Target, an ADP-ribosyltransferase from Eubacteriales: MGYRKFAEDNVASWIKRYKKESEKFPNYIKKVISHYCKEDQPQINKYLREGKELNEKQLKYLESLDKALSNKIGEKLIVYRNLKENPFINKLTFTEKGYMSTSLLDGSISAIHNGKYMLKILLPSSCQGFYIDFISQRTGEYELLLKRNTKLKKIAYINQKDRILILCKAECN

Starting design, a 66-residue minibinder: MSEIEILIEIVEEMMEKATDMSEKLKKYADMKDPNNKKILERIHKLQQALLKFLDVLNEVDNEEDQ

Co-folded model of the target and the binder:
């Protein structure tokens, strides 16, 4: 089973199936993720990336968010993330200390972000996260949110016309 | 492991080695030399070709599982 790459003509059926299957999860998961999308995304990720101490309320919320995102994706997927800076400078691996936002489609998030680097991530089925577009109500982003501390291993840099593509593989477990 | 999965791993390894070669070329070679610039360009073209081939191999592997 290879890593599935989506196009606009086949992603909708996957999303429909995922949304239906996600109805089996407890309601608190959607509530916690919704709160993250509205209020906490920039602050909590900044604190995690900078290694800042979190207060008791933040720690309790972090535990809830980690629990909400602990479900295995269960499929090998190709996902994309646009960045302004190269996370692999002088190293083969990079661990994202925050919650990594990715897109199922190349170009959806990059139309909003103009960073030089595009991560093309080979995402194993053991990786944990949640597809969140129907929760965040940000249609057109095709967002798969990954649990924090996702580790990436660099495979290649590929120069493209308007960007540098970094092919990498996530190491989950 | 299927034969396609073996090919996918080989292509991933080739891409890793090509990246290592390009990084070492930039670090140790005189990049003002037009021959070294041409070699770097060819390594990048190889990487682009390998990326396309990897996508094809993954598509074929997924079709066989249907």
């Amino acid at each position: 089973m290879g890593y599935r790459k989506f196009a606009e003509d086949n992603v909708a059926s996957w999303i429909k199936r995922y949304k239906k299957e996600s109805e089996k999860f407890p309601n608190y998961i959607k509530k916690v993720i919704s709160h993250y999308c509205k209020e906490d995304q920039p602050q909590i990720n900044k604190y995690l990336r900078e290694g800042k101490e979190l207060n008791e309320k933040q720690l309790k919320y972090l535990e809830s968010l980690d629990k909400a995102l602990s479900n295995k994706i269960g499929e090998k997927l190709i996902v994309y993330r646009n960045l302004k800076e190269n996370p692999f400078i002088n190293k083969l691996t990079f661990t994202e200390k925050g919650y990594m936002s990715t897109s199922l489609l190349d170009g959806s998030i990059s139309a909003i972000h103009n960073g030089k680097y595009m991560l093309k991530i080979l995402l194993p089925s053991s990786c944990q996260g949640f597809y969140i577009d129907f929760i965040s109500q940000r249609t057109g982003e095709y967002e798969l949110l990954l649990k924090r501390n996702t580790k990436l291993k660099k495979i290649a840099y590929i120069n493209q016309k308007d960007r540098i593509l970094i092919l990498c593989k996530a190491e989950c477990n | 492991m299927s034969e396609i999965e073996i090919l996918i791993e080989i292509v991933e390894e080739m891409m890793e080695k090509a990246t290592d070669m390009s990084e070492k070329l930039k670090k140790y070679a005189d990049m003002k030399d037009p021959n070294n610039k041409k070699i770097l360009e060819r390594i990048h073209k190889l990487q682009q070709a390998l990326l396309k081939f990897l996508d094809v191999l993954n598509e074929v592997d997924n079709e066989e599982d249907q």

The site is a patch of target strands, including K120, L122, K154 to N159, L165, L167 and K169, together with the N-terminal loop from M1 to K5. Binder helix 1 rests M15 on target A156, I158 and L167, while its E12, E16 and E23 form salt bridges with target K169, K153 and K154. On binder helix 2, H44, Q47 and Q48 hydrogen-bond to target Y157 or N159, L51 lies against the strands, and D55 pairs with target K5 and K120. Binder N58, D61, N62 and D65 hydrogen-bond to the backbone of the target's N-terminal loop.

The structures and binding effects described here may be plausible, but all are computed rather than measured. Each trial is compared with its parent, the best design up to that point.

## Trial 1: M15V

M15V, in helix 1, is predicted to weaken binding. The parent's methionine lies across target A156, I158 and L167, whereas the valine variant cannot be placed reliably on the target. A short, branched side chain probably fails to reach across this hydrophobic patch, and it also suits a helix less well. M15 stays.

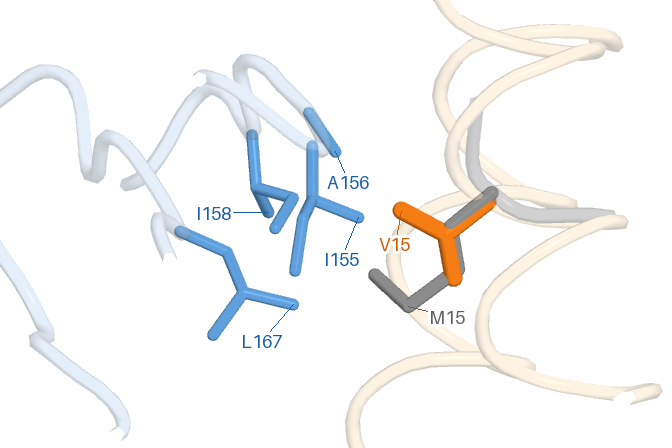
M15V laid onto the parent's pose, with the old side chain in gray, the new one in orange and target I155, A156, I158 and L167 in blue. Throughout, dashed lines are the polar contacts of just the one model drawn; the text goes by what most predictions agree on, which may be fewer bonds.

## Trial 2: L54M

L54M, in helix 2, leaves predicted binding about the same. The leucine only grazes target L167, while methionine settles against both L122 and L167. The added contact may be offset by the cost of ordering a more flexible side chain. The parent keeps L54.

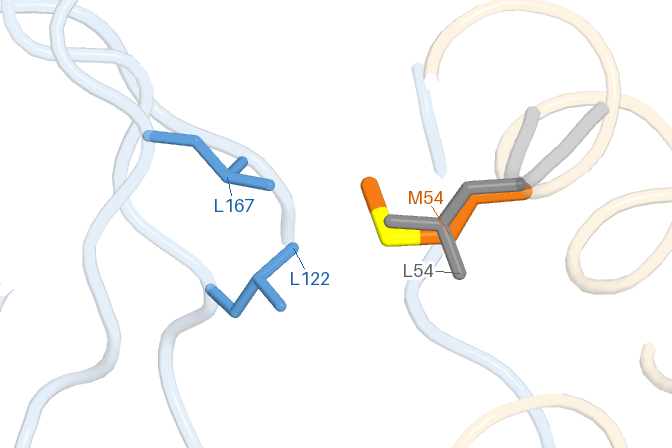
L54M beside target L122 and L167.

## Trial 3: M15Y

M15Y is disfavored by the calculation. No dependable binding mode emerges once tyrosine replaces the methionine on target A156, I158 and L167. Taken with the valine result, this suggests that the patch suits a long, adaptable side chain better than either a short one or a rigid ring. The substitution is dropped.

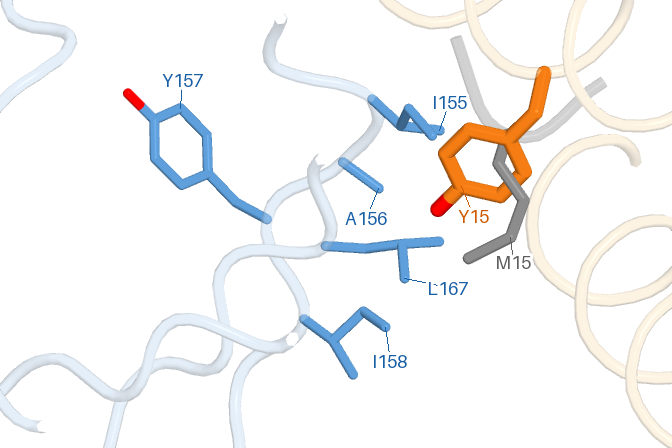
M15Y with target I155 to I158 and L167.

## Trial 4: N58F

With N58F, late in helix 2, the design is predicted to bind more tightly. The asparagine touches target Y3 and hydrogen-bonds to its backbone. Phenylalanine gives up that bond but stays against Y3 and also reaches target I78 and L122.

Elsewhere, binder E5 and D61 lose their hydrogen bonds to the backbone of target M1, and binder L51 loses contact with target K120. Covering the hydrophobic cluster appears to outweigh these losses. This design becomes the parent.

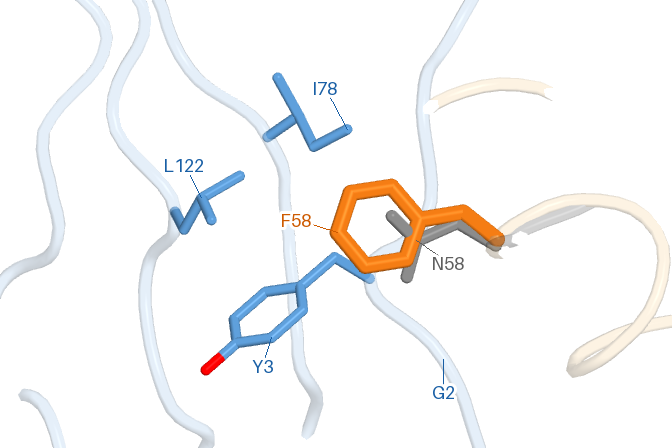
N58F among target G2, Y3, I78 and L122.

## Trial 5: Q47I and D65L

Q47I and D65L, both in helix 2, are together computed to be about neutral. Binder position 47 trades a hydrogen bond to the backbone of target Y157 for packing against I158. Position 65 still touches target M1 but no longer bonds to its backbone.

Binder E5 and E16 gain salt bridges to target K76 and K153, while binder D55 loses its bridge to target K5. Binder H44 and L51 also stop packing against target N159 and L165, respectively. The gains and losses may simply cancel, and neither substitution is kept.

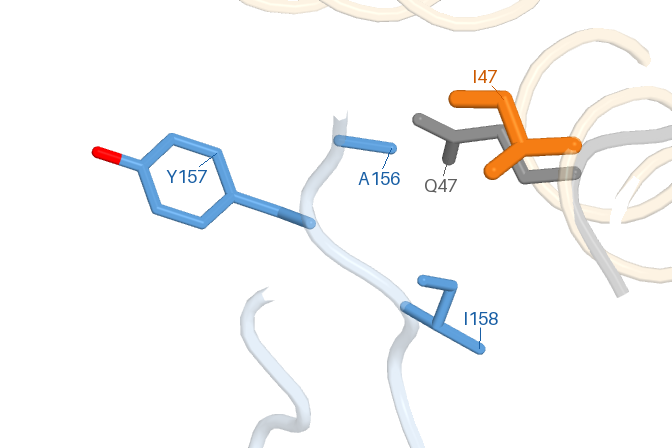
Q47I next to target A156, Y157 and I158.

## Trial 6: F58W and N62Q

The design carrying F58W and N62Q in helix 2 is inferior by the score. In the parent, F58 sits against target Y3, I78 and L122, and binder N62 hydrogen-bonds to the backbone of target G2. Both replacements are larger and could disturb these contacts, but the modelled complex is too uncertain to show which matters. The parent stands.

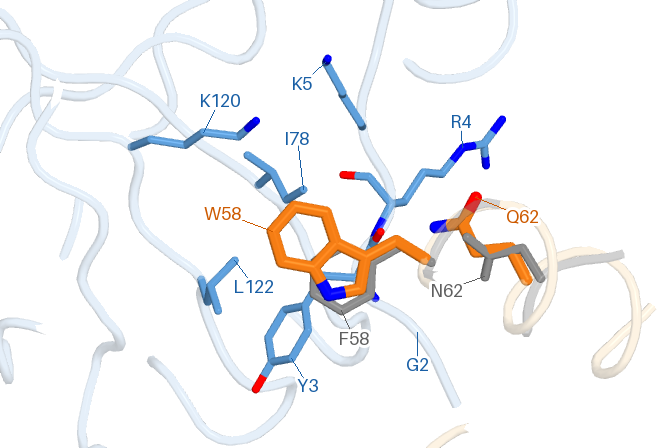
F58W and N62Q with target G2 to K5, I78, K120 and L122.

## Trial 7: F58S and D61L

F58S with D61L is predicted to weaken binding greatly, and the variant has no well-defined position on the target. Serine removes the ring that covers target Y3, I78 and L122. Leucine cannot reproduce the side-chain hydrogen bonding of binder D61, which engages the backbone of target G2. Either loss could contribute, and both substitutions are discarded.

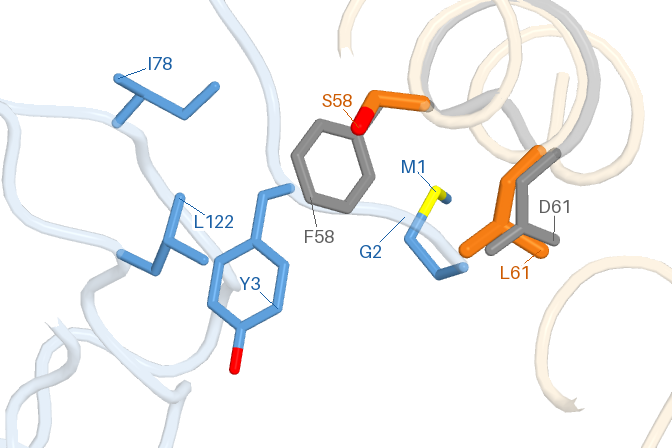
F58S and D61L laid onto the parent's pose, near target M1, G2, Y3, I78 and L122.

## Trial 8: F58W

F58W on its own is computed to be strongly unfavorable. Tryptophan is also aromatic, yet it yields no trustworthy complex. Its larger ring system may not fit where phenylalanine meets target Y3, I78 and L122. This substitution alone could account for the decline in trial 6, although the drop there is smaller. F58 remains.

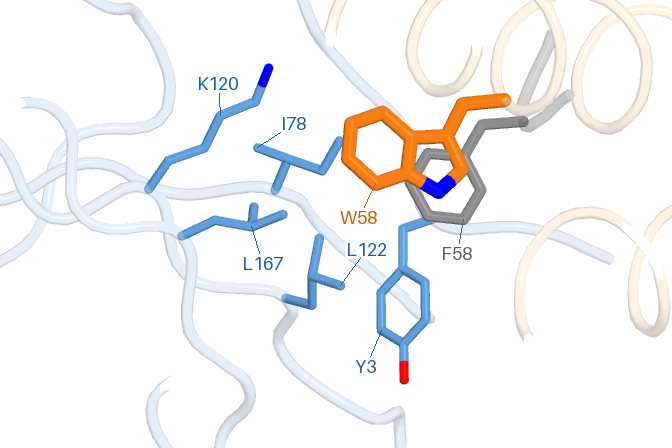
F58W with target Y3, I78, K120, L122 and L167.

## Trial 9: T19F

With T19F, in helix 1, the design is predicted to bind much more weakly. In this parent, threonine lies against target A156 and Y157 and hydrogen-bonds to the Y157 backbone. Phenylalanine has no hydroxyl and is probably too bulky for so close an approach to the strand, though its own contacts cannot be established. T19 is retained.

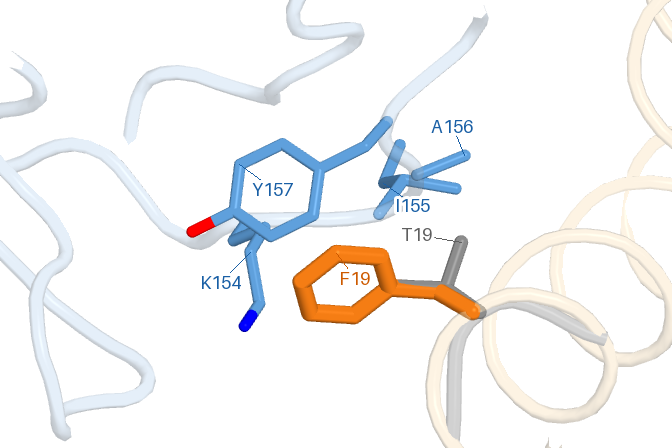
T19F laid onto the parent's pose, alongside target K154 to Y157.

## Trial 10: E12W

The helix 1 substitution E12W is heavily disfavored by the calculation. It removes the salt bridge to target K169, and the binder no longer settles into a reliable orientation. Both the lost charge pair and the added bulk are plausible causes, which one variant cannot separate. The parent keeps E12.

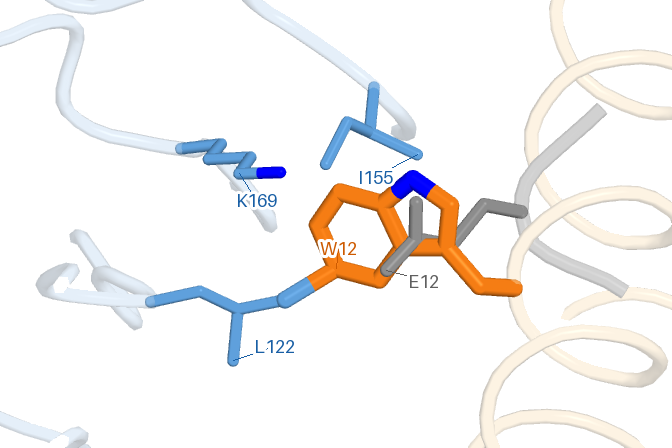
E12W near target L122, I155 and K169.

## Trial 11: F58L

F58L is computed to be unfavorable. Leucine keeps the position hydrophobic, but the binder's placement becomes uncertain. Hydrophobicity alone seems insufficient for target Y3, I78 and L122, which may need the reach and flat face of a phenyl ring. The substitution is not kept.

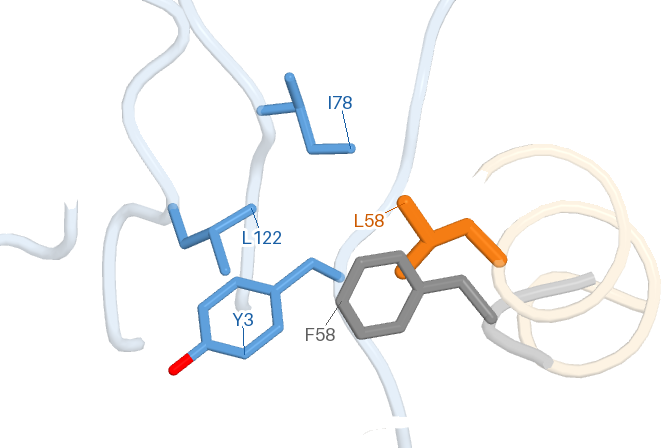
F58L beside target Y3, I78 and L122.

## Trial 12: Q47H and N62S

Together, Q47H and N62S in helix 2 are far inferior by the score. The parent's Q47 and N62 hydrogen-bond to the backbones of target Y157 and G2, respectively, while the variant gives no credible docked structure. Both replacements are polar, but their different reach and geometry may not support those bonds. Their separate effects are unknown, and neither is carried forward.

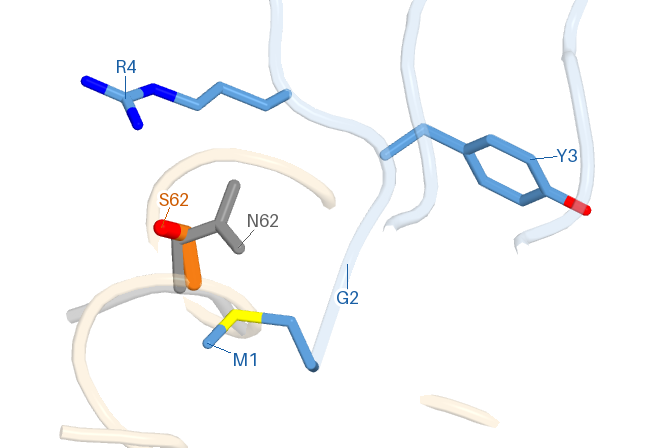
N62S laid onto the parent's pose, with target M1 to R4.

## Trial 13: H44E

H44E, in helix 2, is predicted to strengthen binding greatly. Histidine both touches and hydrogen-bonds to target N159, and glutamate keeps only the hydrogen bond. Binder E16 gains a salt bridge to target K153, while binder Q47 loses its bond to the backbone of target Y157.

These contacts do not explain so large a gain. A carboxylate may be a better partner for the amide of target N159, or its charge may suit this lysine-rich site. The variant becomes the parent.

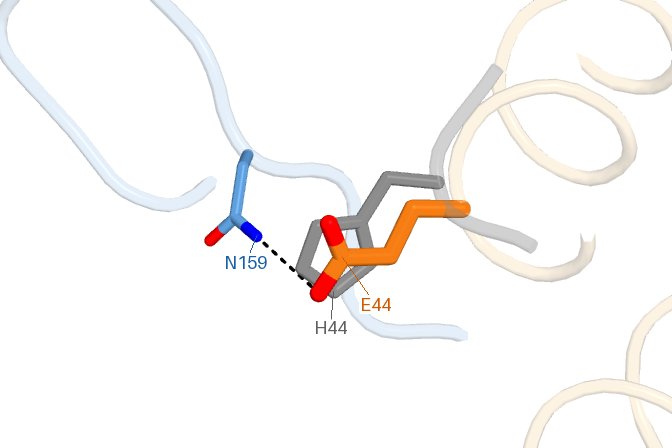
H44E next to target N159.

## Trial 14: Q48R

Q48R, one turn further along helix 2, is favored by the calculation. Arginine preserves glutamine's hydrogen bond to the backbone of target N159 and adds contact with I158. Binder M15 also gains contact with target I158, and binder E44 with target N159. Binder T19 shifts its hydrogen bond from the backbone of target I155 to that of Y157, and binder E16 loses its bridge to target K153.

Fuller coverage of target I158, helped by arginine's long aliphatic stem, is a likely source of the gain. Q48R joins N58F and H44E in the parent.

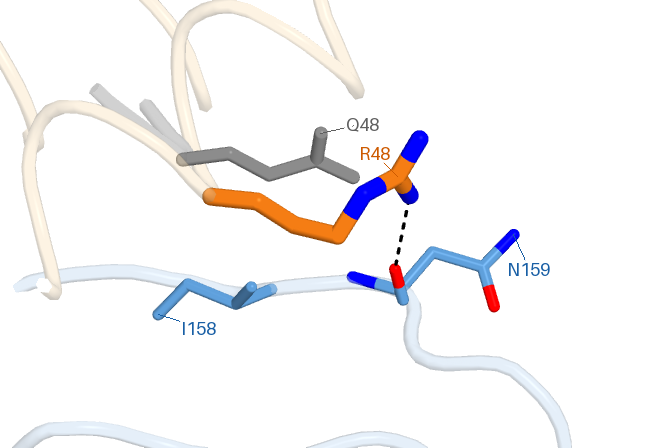
Q48R with target I158 and N159.

## Trial 15: F58N

F58N, which restores the starting residue, is predicted to weaken binding. Asparagine touches target G2 and Y3 and recovers the bond to the Y3 backbone, but leaves I78 and L122 untouched. Binder D61 regains packing and a hydrogen bond with target M1, binder L51 gains contact with target L167, and binder Q47 loses its bond to target Y157.

As in trial 4, the ring's hydrophobic contacts appear to be worth more than the hydrogen bonds to the loop. F58 stays.

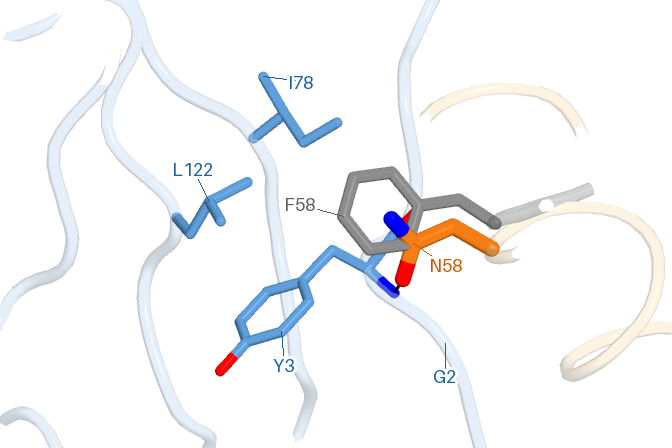
F58N among target G2, Y3, I78 and L122.

## Trial 16: S2T

S2T, in the binder's N-terminal loop, makes little difference to predicted binding. Neither serine nor threonine makes lasting contact with the target, so a neutral result fits this conservative change. The parent is unchanged.

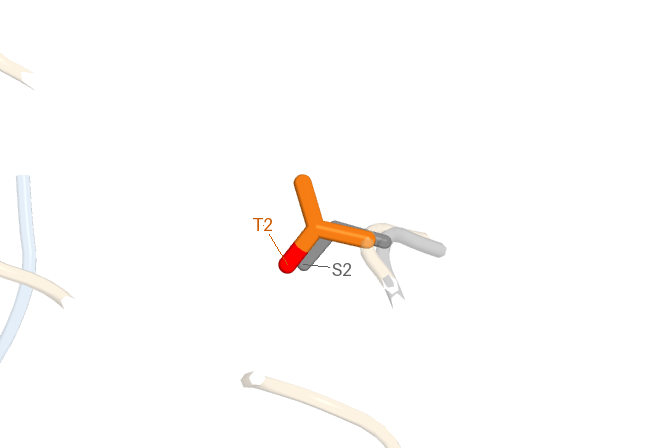
S2T, with no target residue near enough to be drawn.

## Trial 17: E16V

The E16V variant, altered in helix 1, is predicted to bind more weakly. Glutamate and valine both touch target I155, but with valine, neighboring binder M15 loses contact with target I158. A beta-branched residue may disturb the helix enough to loosen that packing. E16 is retained.

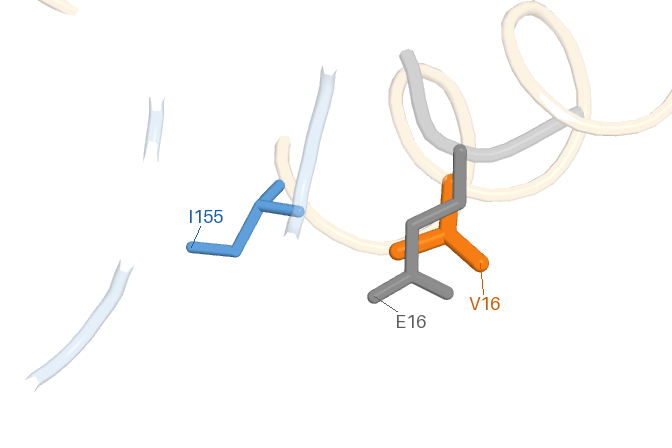
E16V beside target I155.

## Trial 18: E16Y

E16Y is about level with the parent by the score. Tyrosine keeps the contact with target I155 and extends to L92, with no clear benefit. Binder position 16 therefore seems not to require a negative charge, which points to shape as the problem with valine. The parent keeps E16.

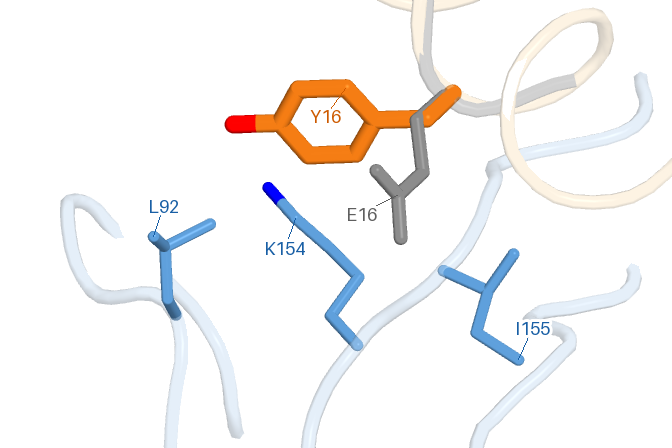
E16Y with target L92, K154 and I155.

## Trial 19: L51N and D65S

The helix 2 pair L51N and D65S is computed to be favorable. Leucine lies against target K120, I158 and L165, whereas asparagine hydrogen-bonds to K120 and packs only against I158. Binder S65 still touches target M1 but lacks aspartate's bond to its backbone. Binder F58 and D61 gain contact with target G2 and M1, respectively, while binder E12 stops touching target I155 and binder N62 loses a bond to the backbone of target Y3.

Giving target K120 another polar partner may help, but neither substitution is tested alone, so the credit belongs to the pair. Both are kept.

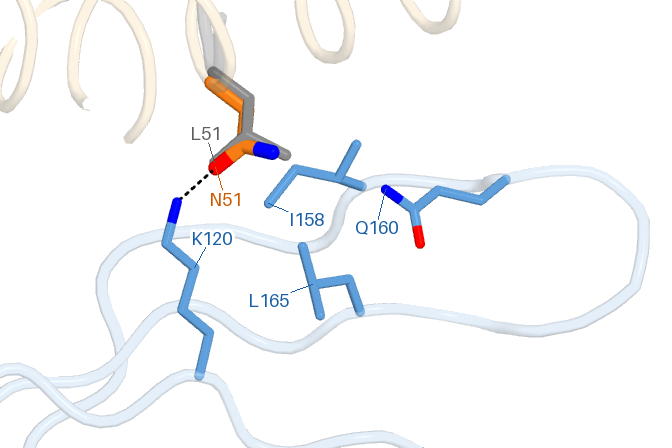
L51N with target K120, I158, Q160 and L165.

## The resulting design

The best design overall: MSEIEILIEIVEEMMEKATDMSEKLKKYADMKDPNNKKILERIEKLQRALNKFLDVLFEVDNEESQ

It carries H44E, Q48R, L51N, N58F and D65S. It is predicted to bind much more tightly than the starting design, and its interface is modelled with confidence.

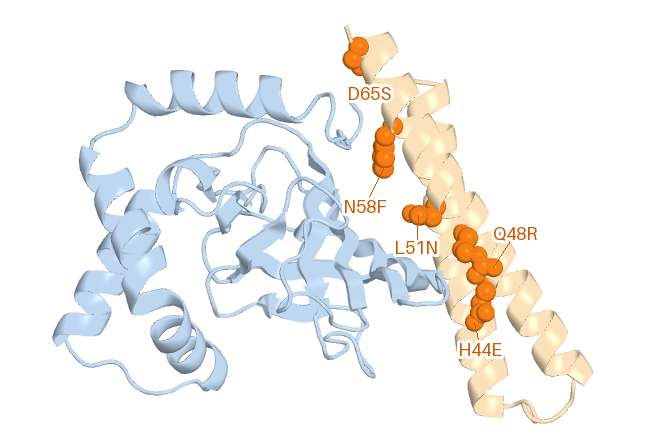
The whole final complex, with the target in pale blue, the binder in pale orange and side chains that differ from the start as orange spheres.

## What this target wants from a binder

The predictions favor two closely fitted hydrophobic anchors. One is methionine at binder position 15, over target A156, I158 and L167, where valine and tyrosine are disfavored. The other is phenylalanine at binder position 58, against target Y3, I78 and L122, where it outperforms asparagine, leucine and especially tryptophan.

Along the target strand from A156 to N159, they favor side chains that both pack and hydrogen-bond: a small threonine at binder position 19, glutamate at 44, glutamine at 47 and arginine at 48. Acidic binder residues E12, E23 and D55 meet target K169, K154 and the K5/K120 pair. Binder D61 and N62 hold the backbone of target G2. Binder N51, bonded to target K120, and S65, beside target M1, are favored as a pair.

The calculations argue against large aromatics at binder positions 12 and 19, valine at 16, and the combinations F58S with D61L and Q47H with N62S. Extra contact alone, as with methionine at 54 or tyrosine at 16, brings no clear predicted gain.